The target is the MobA-like NTP transferase domain-containing protein from Leadbetterella byssophila.

Target sequence: MNTGAVILAGGESKRMGKIKALLPVNEIPIIRYLGDRLIETDLHPIVIVLGAHRKQIAPALEGMPIGVIDNPDWQNGLGTSLRMGLVGSYMITKGIDALIFMAVDMPEVSVDHLESLKKAAESEVEVVFTKGTDFPFIVKSSAFLQILDLNHDQAIESLKKLPHLEIDFGGMLDLNHYDDYLNYEWKP

Starting minibinder: MLSYEELLELIREYSEEFADIIEAAYEELIKRGDDLDPKILRALMEAFSQSPDEEEKEEQLENILEFIYNIFLGDFGDEEDSELLEAIYDVLNN

The predicted pose of the binder on its target:
């Protein structure tokens, strides 16, 4: 099953006056750290969706072998960014069987977590969520038309109306807790 | 939500040549019966309409034309698709 990845970095997310996607990890912006980790997986294509801070974030991504797409409609909710993530992925390649959606706010999604999502998606469901959090989740290609119609802030609730499963996977970092960021031991 | 016709008109006001290319591509994608490609093209046209300034509108038009170019490049025979592809190539390189 050919599975792509979409990193959602289109929101106005700031912490203490700083753009979360640009917080440093090992002397590089966290969005670049996440992208570097995904490049080492078998996920293809990999796309980052920008929006509110596109001009500040885009330079940090120069030279990466990943897709970057701008969502000018980011203010109208998460669904607009999910939609543009699918669009950006499809511009790179067709024949995508599933997309994993991730938030830049939760950059330490493990390979084991991604593999658990992919394995659960081998069932007859269209979406697999992670219990207790909005991200990451995987959407199978049979639901891509539904993603293209997402234009509202209730995108996750809309996807939960499709046949779905939830997997249990704990221990994820959330950058909305700045102390967690400062105390976390980042891997090279 | 703007209709396809409204989106095409906004692009035509910006450039009649780009709008002609997009219209021809959209009609061909519809004839092929693909469910996703016309909706993806429409999503890119919506991004153009929502872009706040001229630089961002230019970037979105380039995305539209690259999408169209890549779609028709991979499936070309030697007919009307070749003429469309050549027109797109000329616009992208000028």
């Amino acid at each position: 099953m050919n599975t792509g990845a979409v990193i959602l970095a289109g929101g106005e997310s700031k912490r203490m006056g700083k753009i979360k996607a640009l917080l440093p990890v090992n002397e590089i912006p966290i969005i670049r750290y996440l992208g570097d980790r995904l490049i080492e997986t078998d996920l293809h294509p990999i796309v980052i969706v920008l929006g509110a801070h596109r001009k500040q974030i885009a330079p940090a991504l120069e030279g990466m072998p990943i897709g970057v797409i701008d969502n000018p409609d980011w203010q109208n909710g998460l669904g607009t960014s999910l939609r543009m993530g699918l669009v950006g992925s499809y511009m790179i390649t067709k024949g995508i069987d599933a997309l994993i959606f991730m938030a830049v706010d939760m950059p330490e999604v493990s390979v084991d977590h991604l593999e658990s999502l992919k394995k659960a998606a081998e069932s007859e469901v269209e979406v697999v969520f992670t219990k207790g959090t909005d991200f990451p989740f995987i959407v199978k290609s049979s639901a891509f038309l539904q993603i293209l119609d997402l234009n509202h802030d209730q995108a996750i609730e809309s996807l939960k109306k499709l046949p779905h499963l939830e997997i249990d996977f704990g221990g994820m970092l959330d950058l909305n807790h700045y102390d967690d960021y400062l105390n976390y031991e980042w891997k090279p | 939500m703007l209709s396809y016709e409204e989106l095409l008109e906004l692009i035509r006001e910006y450039s009649e040549e780009f709008a002609d290319i997009i219209e021809a591509a959209y009609e061909e994608l519809i004839k092929r019966g693909d469910d996703l490609d016309p909706k993806i093209l429409r999503a890119l046209m919506e991004a153009f309409s929502q872009s706040p300034d001229e630089e961002e509108k230019e970037e979105q038009l380039e995305n539209i034309l690259e999408f169209i170019y890549n779609i028709f490049l991979g499936d070309f025979g030697d007919e009307e698709d070749s003429e469309l592809l050549e027109a797109i190539y000329d616009v992208l390189n000028n």

Every structure and outcome here comes from computation, and none has been measured in an experiment.

## Mutant 1: Q50V

Carrying Q50V, the modelled complex appears more stable than the starting one. Binder position 50, in helix 3, lies against the target's loop residues P72 and D73 both before and after. A compact, nonpolar valine may suit the proline ring better than a flexible amide does. Elsewhere, binder A47 reaches target M84 and binder N70 hydrogen-bonds to the backbone of target M91, while binder K39 and L44 lose target L148 and M91, respectively. Q50V is carried forward.

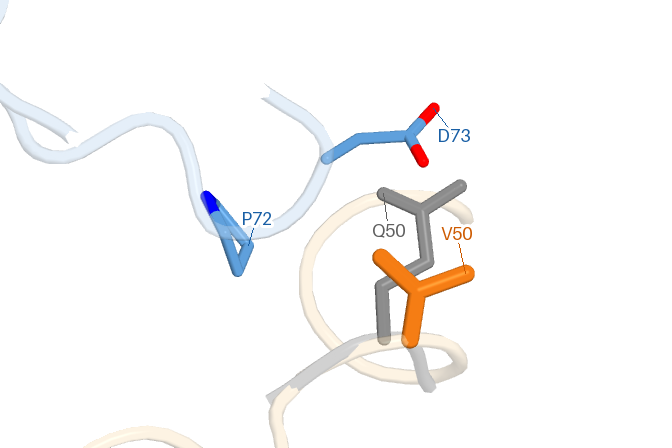
Q50V beside target P72 and D73, with the old side chain gray, the new one orange and target residues blue. Each close-up shows one of several predicted models, with close polar atoms joined by dashes; only those that persist from model to model count as bonds in the text.

## Mutant 2: V50P and L85I

Once V50P and L85I are in the sequence, predicted affinity is much lower than for the best design so far. The binder can no longer be placed reliably, so there are no new contacts to read. Proline lacks a backbone NH and could distort helix 3 where it meets target P72 and D73. Binder L85, in helix 5, had no consistent contact with the target, but its replacement could disturb the fold. Neither is kept.

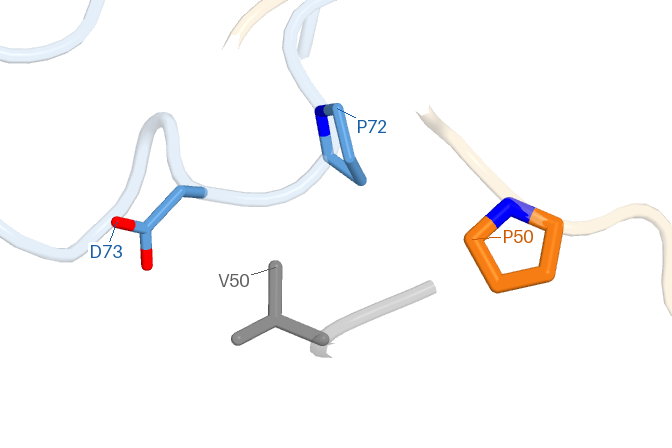
V50P laid onto the earlier design's pose, with target P72 and D73.

## Mutant 3: A47V

Applied to this binder, A47V is predicted to be strongly detrimental to binding. Valine touches the same target residues as alanine, P72 and M84, while binder Q60 loses its hydrogen bond to the backbone of target D70. The likely trouble is space: a side chain branching right beside helix 3 could hold the two surfaces apart. Alanine stays.

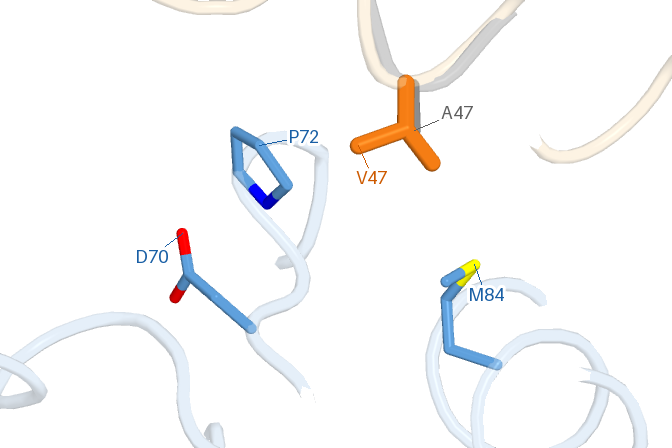
A47V with target D70, P72 and M84.

## Mutant 4: D35E and D90N

The pair D35E and D90N, compared with the best design so far, is predicted to preserve affinity. Binder loop position 35 keeps its negative charge and its contact with target L145, and position 90, in helix 5, engages the target in neither form. Binder A47 slips off target M84 at no evident cost. The pair is not adopted.

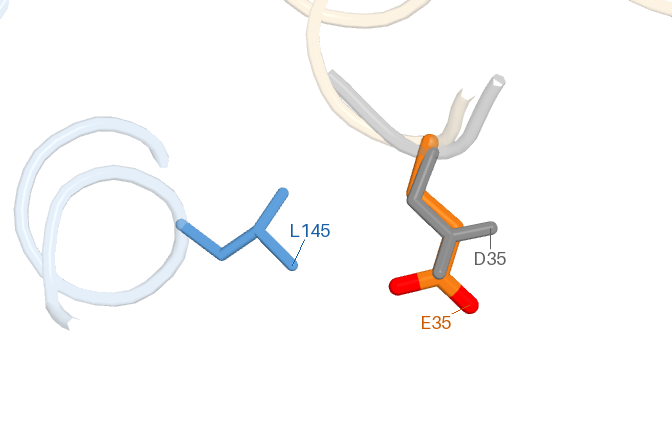
D35E beside target L145.

## Mutant 5: Q60M

With Q60M, the modelled complex appears about as stable as that of the best design so far. The glutamine, in binder helix 4, hydrogen-bonds to the backbone of target D70 and rests against P72. Methionine cannot donate that bond but lies against both residues. Either the bond is worth little or the new packing makes up for it. Q60 is retained.

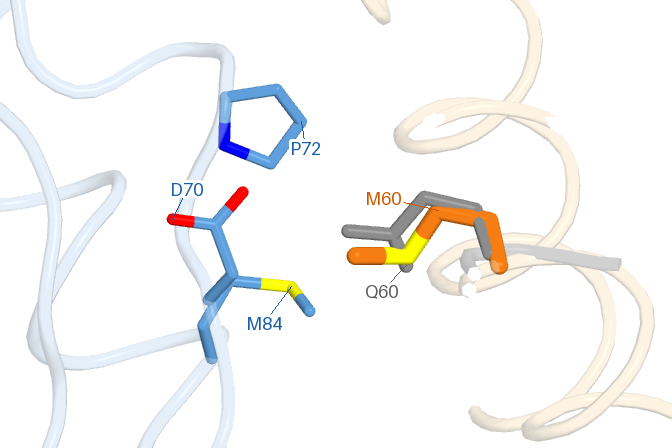
Q60M with target D70, P72 and M84.

## Mutant 6: K39N

Once K39N is in place, affinity is expected to be essentially unchanged. The short, neutral asparagine in helix 3 still touches target L145 but gives up lysine's salt bridge to target D149. Binder Q60's hydrogen bond disappears too. Both interactions look dispensable, so losing that bond alone is unlikely to explain A47V. The lysine stays.

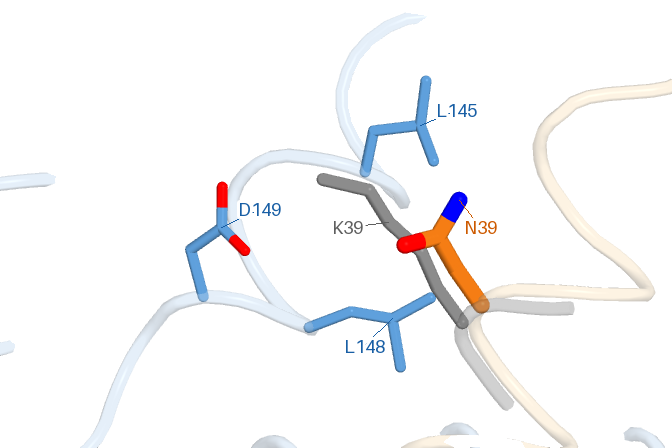
K39N with target L145, L148 and D149.

## Mutant 7: A47M

In this binder, A47M is predicted to be detrimental, though less severely than A47V. Methionine keeps the contacts with target P72 and M84, and binder Q60 again loses its hydrogen bond. This fits a cramped site, where a flexible chain can partly bend out of the way and a branched valine cannot. The replacement is dropped.

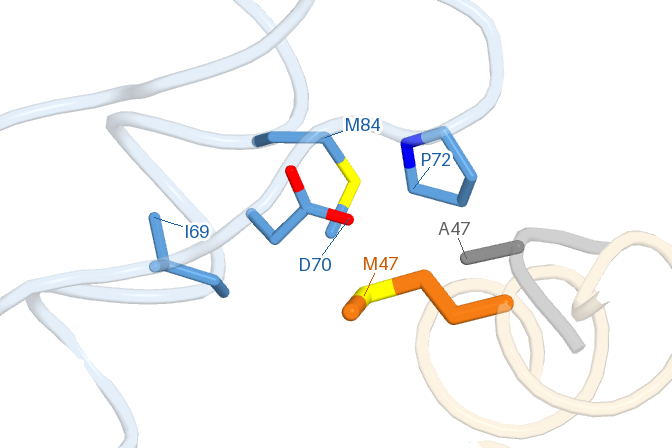
A47M with target I69, D70, P72 and M84.

## Mutant 8: A43F and P52D

Together, A43F and P52D are predicted to reduce affinity sharply relative to the best design so far. In helix 3, alanine touches target R83, and phenylalanine extends to M84 and V87 as well. Binder K39 regains target L148, but binder A47 loses M84, which suggests that the ring crowds its neighbor. P52D gives up a glancing contact with target P72 and removes a proline that may shape the binder's loop. Either replacement could be responsible, and both are discarded.

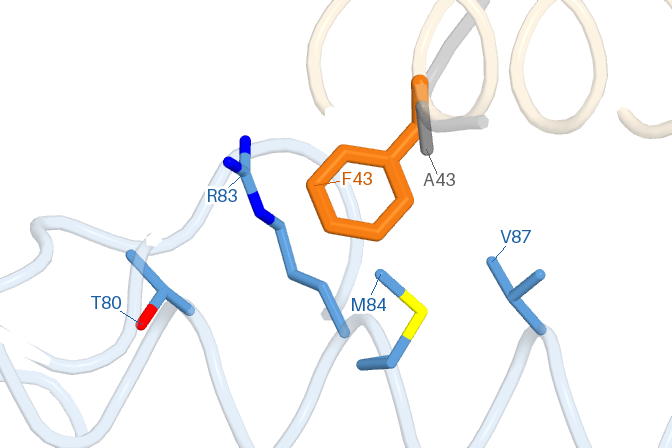
A43F with target T80, R83, M84 and V87.

## Mutant 9: S51K

Carrying S51K, the modelled complex appears far less stable than that of the best design so far. The serine, in the loop after binder helix 3, only grazes target P72, and the mutant yields no trustworthy binding arrangement. The contacts do not explain so large a loss, though a long, charged side chain may not fit this turn. S51 remains.

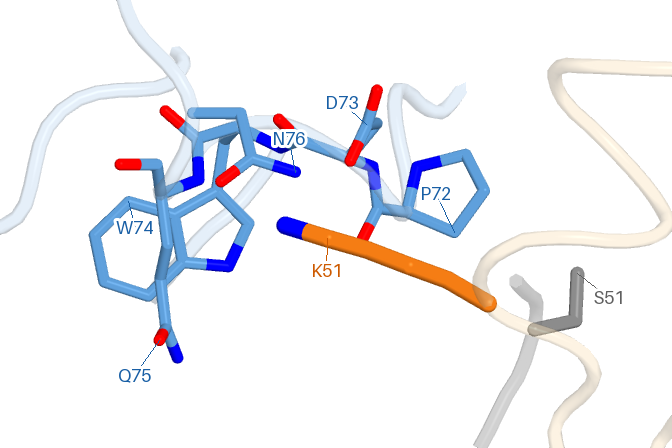
S51K laid onto the earlier design's pose, with target P72, D73, W74, Q75 and N76.

## Mutant 10: L36W and E56Y

With L36W and E56Y in the sequence, predicted affinity is about the same. Tryptophan in helix 3 meets the same hydrophobic target residues as leucine: Y90, F144, L145 and L148. In helix 4, tyrosine still lies against target R54 and P72, trades the R54 salt bridge for hydrogen bonds to R54 and the G51 backbone, and removes a negative charge near target D70.

Binder E55 now pairs with target R54, binder D37 hydrogen-bonds to Y90, and binder L44 regains M91. Against that, the binder loses D35's contact, K39's salt bridge and Q60's hydrogen bond. Gains and losses may cancel, and neither replacement is carried forward.

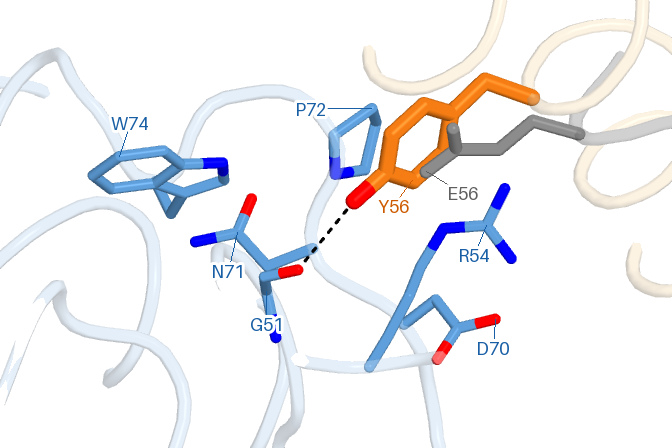
E56Y with target G51, R54, D70, N71, P72 and W74.

## Mutant 11: I40W and E66I

Applied together, I40W and E66I are predicted to be neutral for binding. Tryptophan in helix 3 keeps isoleucine's contacts with target V87, Y90 and L148 and adds L86 and F144, while position 66 in helix 4 stays against target M91. Among other shifts, binder F67 reaches target V87, but binder L36 loses F144 and binder N70 loses its hydrogen bond. The extra bulk seems mainly to redistribute contacts. The pair is set aside.

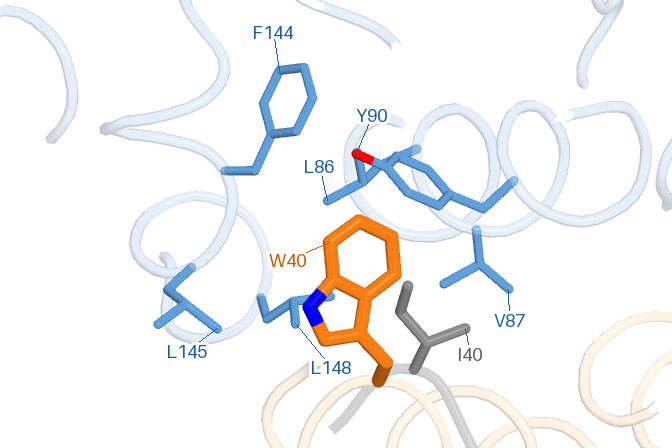
I40W with target L86, V87, Y90, F144, L145 and L148.

## Mutant 12: L36R and A47Q

The combination of L36R and A47Q is predicted to reduce affinity greatly from that of the best design so far. No dependable model of the complex emerges. Arginine brings a charge to where leucine sat among target Y90, F144, L145 and L148, and glutamine enlarges the apparently tight position beside target P72 and M84. Since other replacements of binder A47 are damaging on their own, the loss cannot be pinned on the arginine. Neither is retained.

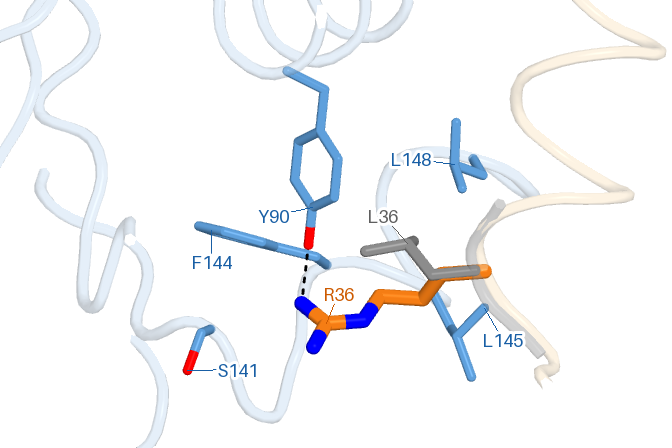
L36R with target Y90, S141, F144, L145 and L148.

## Mutant 13: E59D

With E59D, the modelled complex appears as stable as that of the best design so far. The shorter acid in helix 4 keeps the salt bridge to target R54, although its charge now sits near target D70, and binder K39 regains target L148. Either acid seems able to serve the arginine. E59 is left in place.

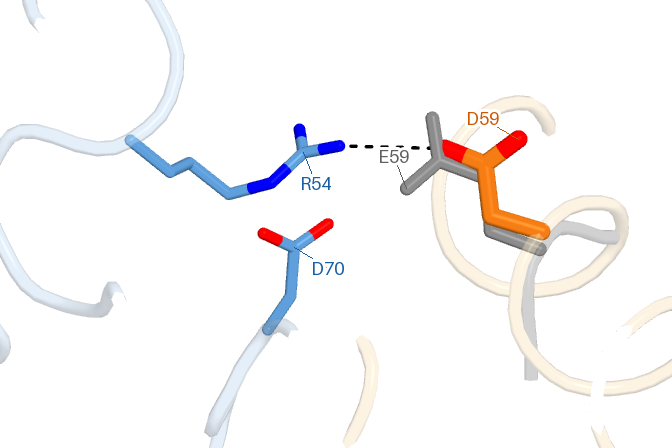
E59D with target R54 and D70.

## Mutant 14: L44I

Once L44I is introduced, affinity is expected to hold steady. Both side chains reach from helix 3 to target V87, and no other contact changes. Their matching size and hydrophobicity probably matter more here than where they branch. The leucine stays.

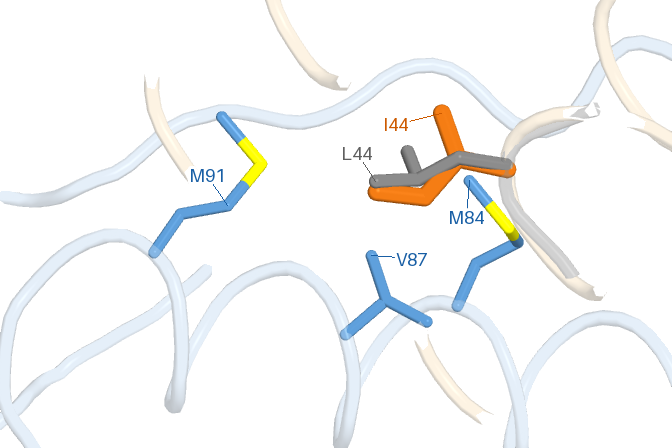
L44I with target M84, V87 and M91.

## Mutant 15: E56Y and F67L

Applied to this binder, E56Y and F67L are predicted to be beneficial for binding. Tyrosine again replaces the salt bridge to target R54 with a hydrogen bond, lies against R54 and P72, and removes the like charge near target D70. Binder E55 picks up a salt bridge to R54, and binder D35 loses target L145. Further along helix 4, leucine touches target Y90 as well as M91, where phenylalanine met only M91, perhaps because it nestles in more easily.

E56Y gave no net gain alongside L36W, but neither it nor F67L appears alone, so the credit belongs to the pair. Both are carried forward, joining Q50V in the best design so far.

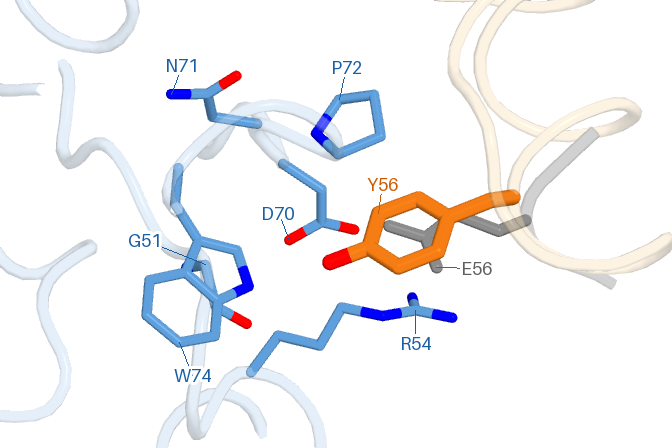
E56Y with target G51, R54, D70, N71, P72 and W74.

## Mutant 16: D75Q

D75Q, compared with the best design so far, is predicted to preserve affinity. This binder loop residue loses its salt bridge to target K94 and makes no lasting contact in its place, while binder I40 reaches target L86. A charge pair between loops may be too mobile or solvated to contribute much. D75 is kept.

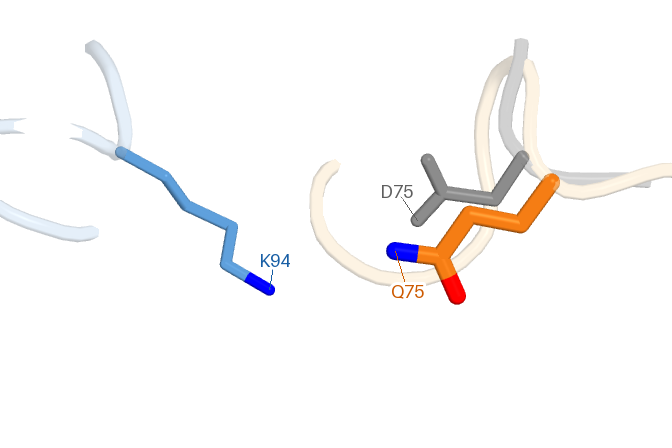
D75Q with target K94.

## What this target wants

The best design overall carries Q50V, E56Y and F67L, and is predicted to bind better than the starting minibinder.

Final sequence: MLSYEELLELIREYSEEFADIIEAAYEELIKRGDDLDPKILRALMEAFSVSPDEEYKEEQLENILELIYNIFLGDFGDEEDSELLEAIYDVLNN

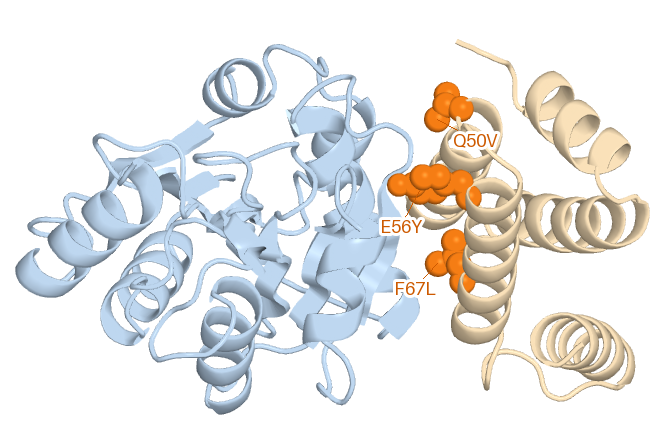
The final complex, with the target pale blue, the binder pale orange and side chains that differ from the start as orange spheres.

The predictions favor an interface built on binder helices 3 and 4. Hydrophobic side chains at binder positions 36, 40, 44 and 67 cover target V87, Y90, M91, F144, L145 and L148. Tryptophan at 36 or 40 is tolerated in the pairs tried, without a net gain. Near target P72 the fit is more exacting, favoring alanine at binder 47, valine at 50 and serine over lysine at 51.

Around target R54, the favored arrangement has acids at binder 55 and 59 and tyrosine at 56, the last supported only in combination with L67. Binder E46 pairs with target R83, though its importance is untested. The salt bridges to target D149 and K94 each appear optional.

Above all, the predictions argue against enlarging binder A47 or putting lysine at 51. Proline at 50, phenylalanine at 43 and arginine at 36 are also suspect, although each appears only with a second replacement. Extra contacts alone do not bring higher predicted affinity at this site.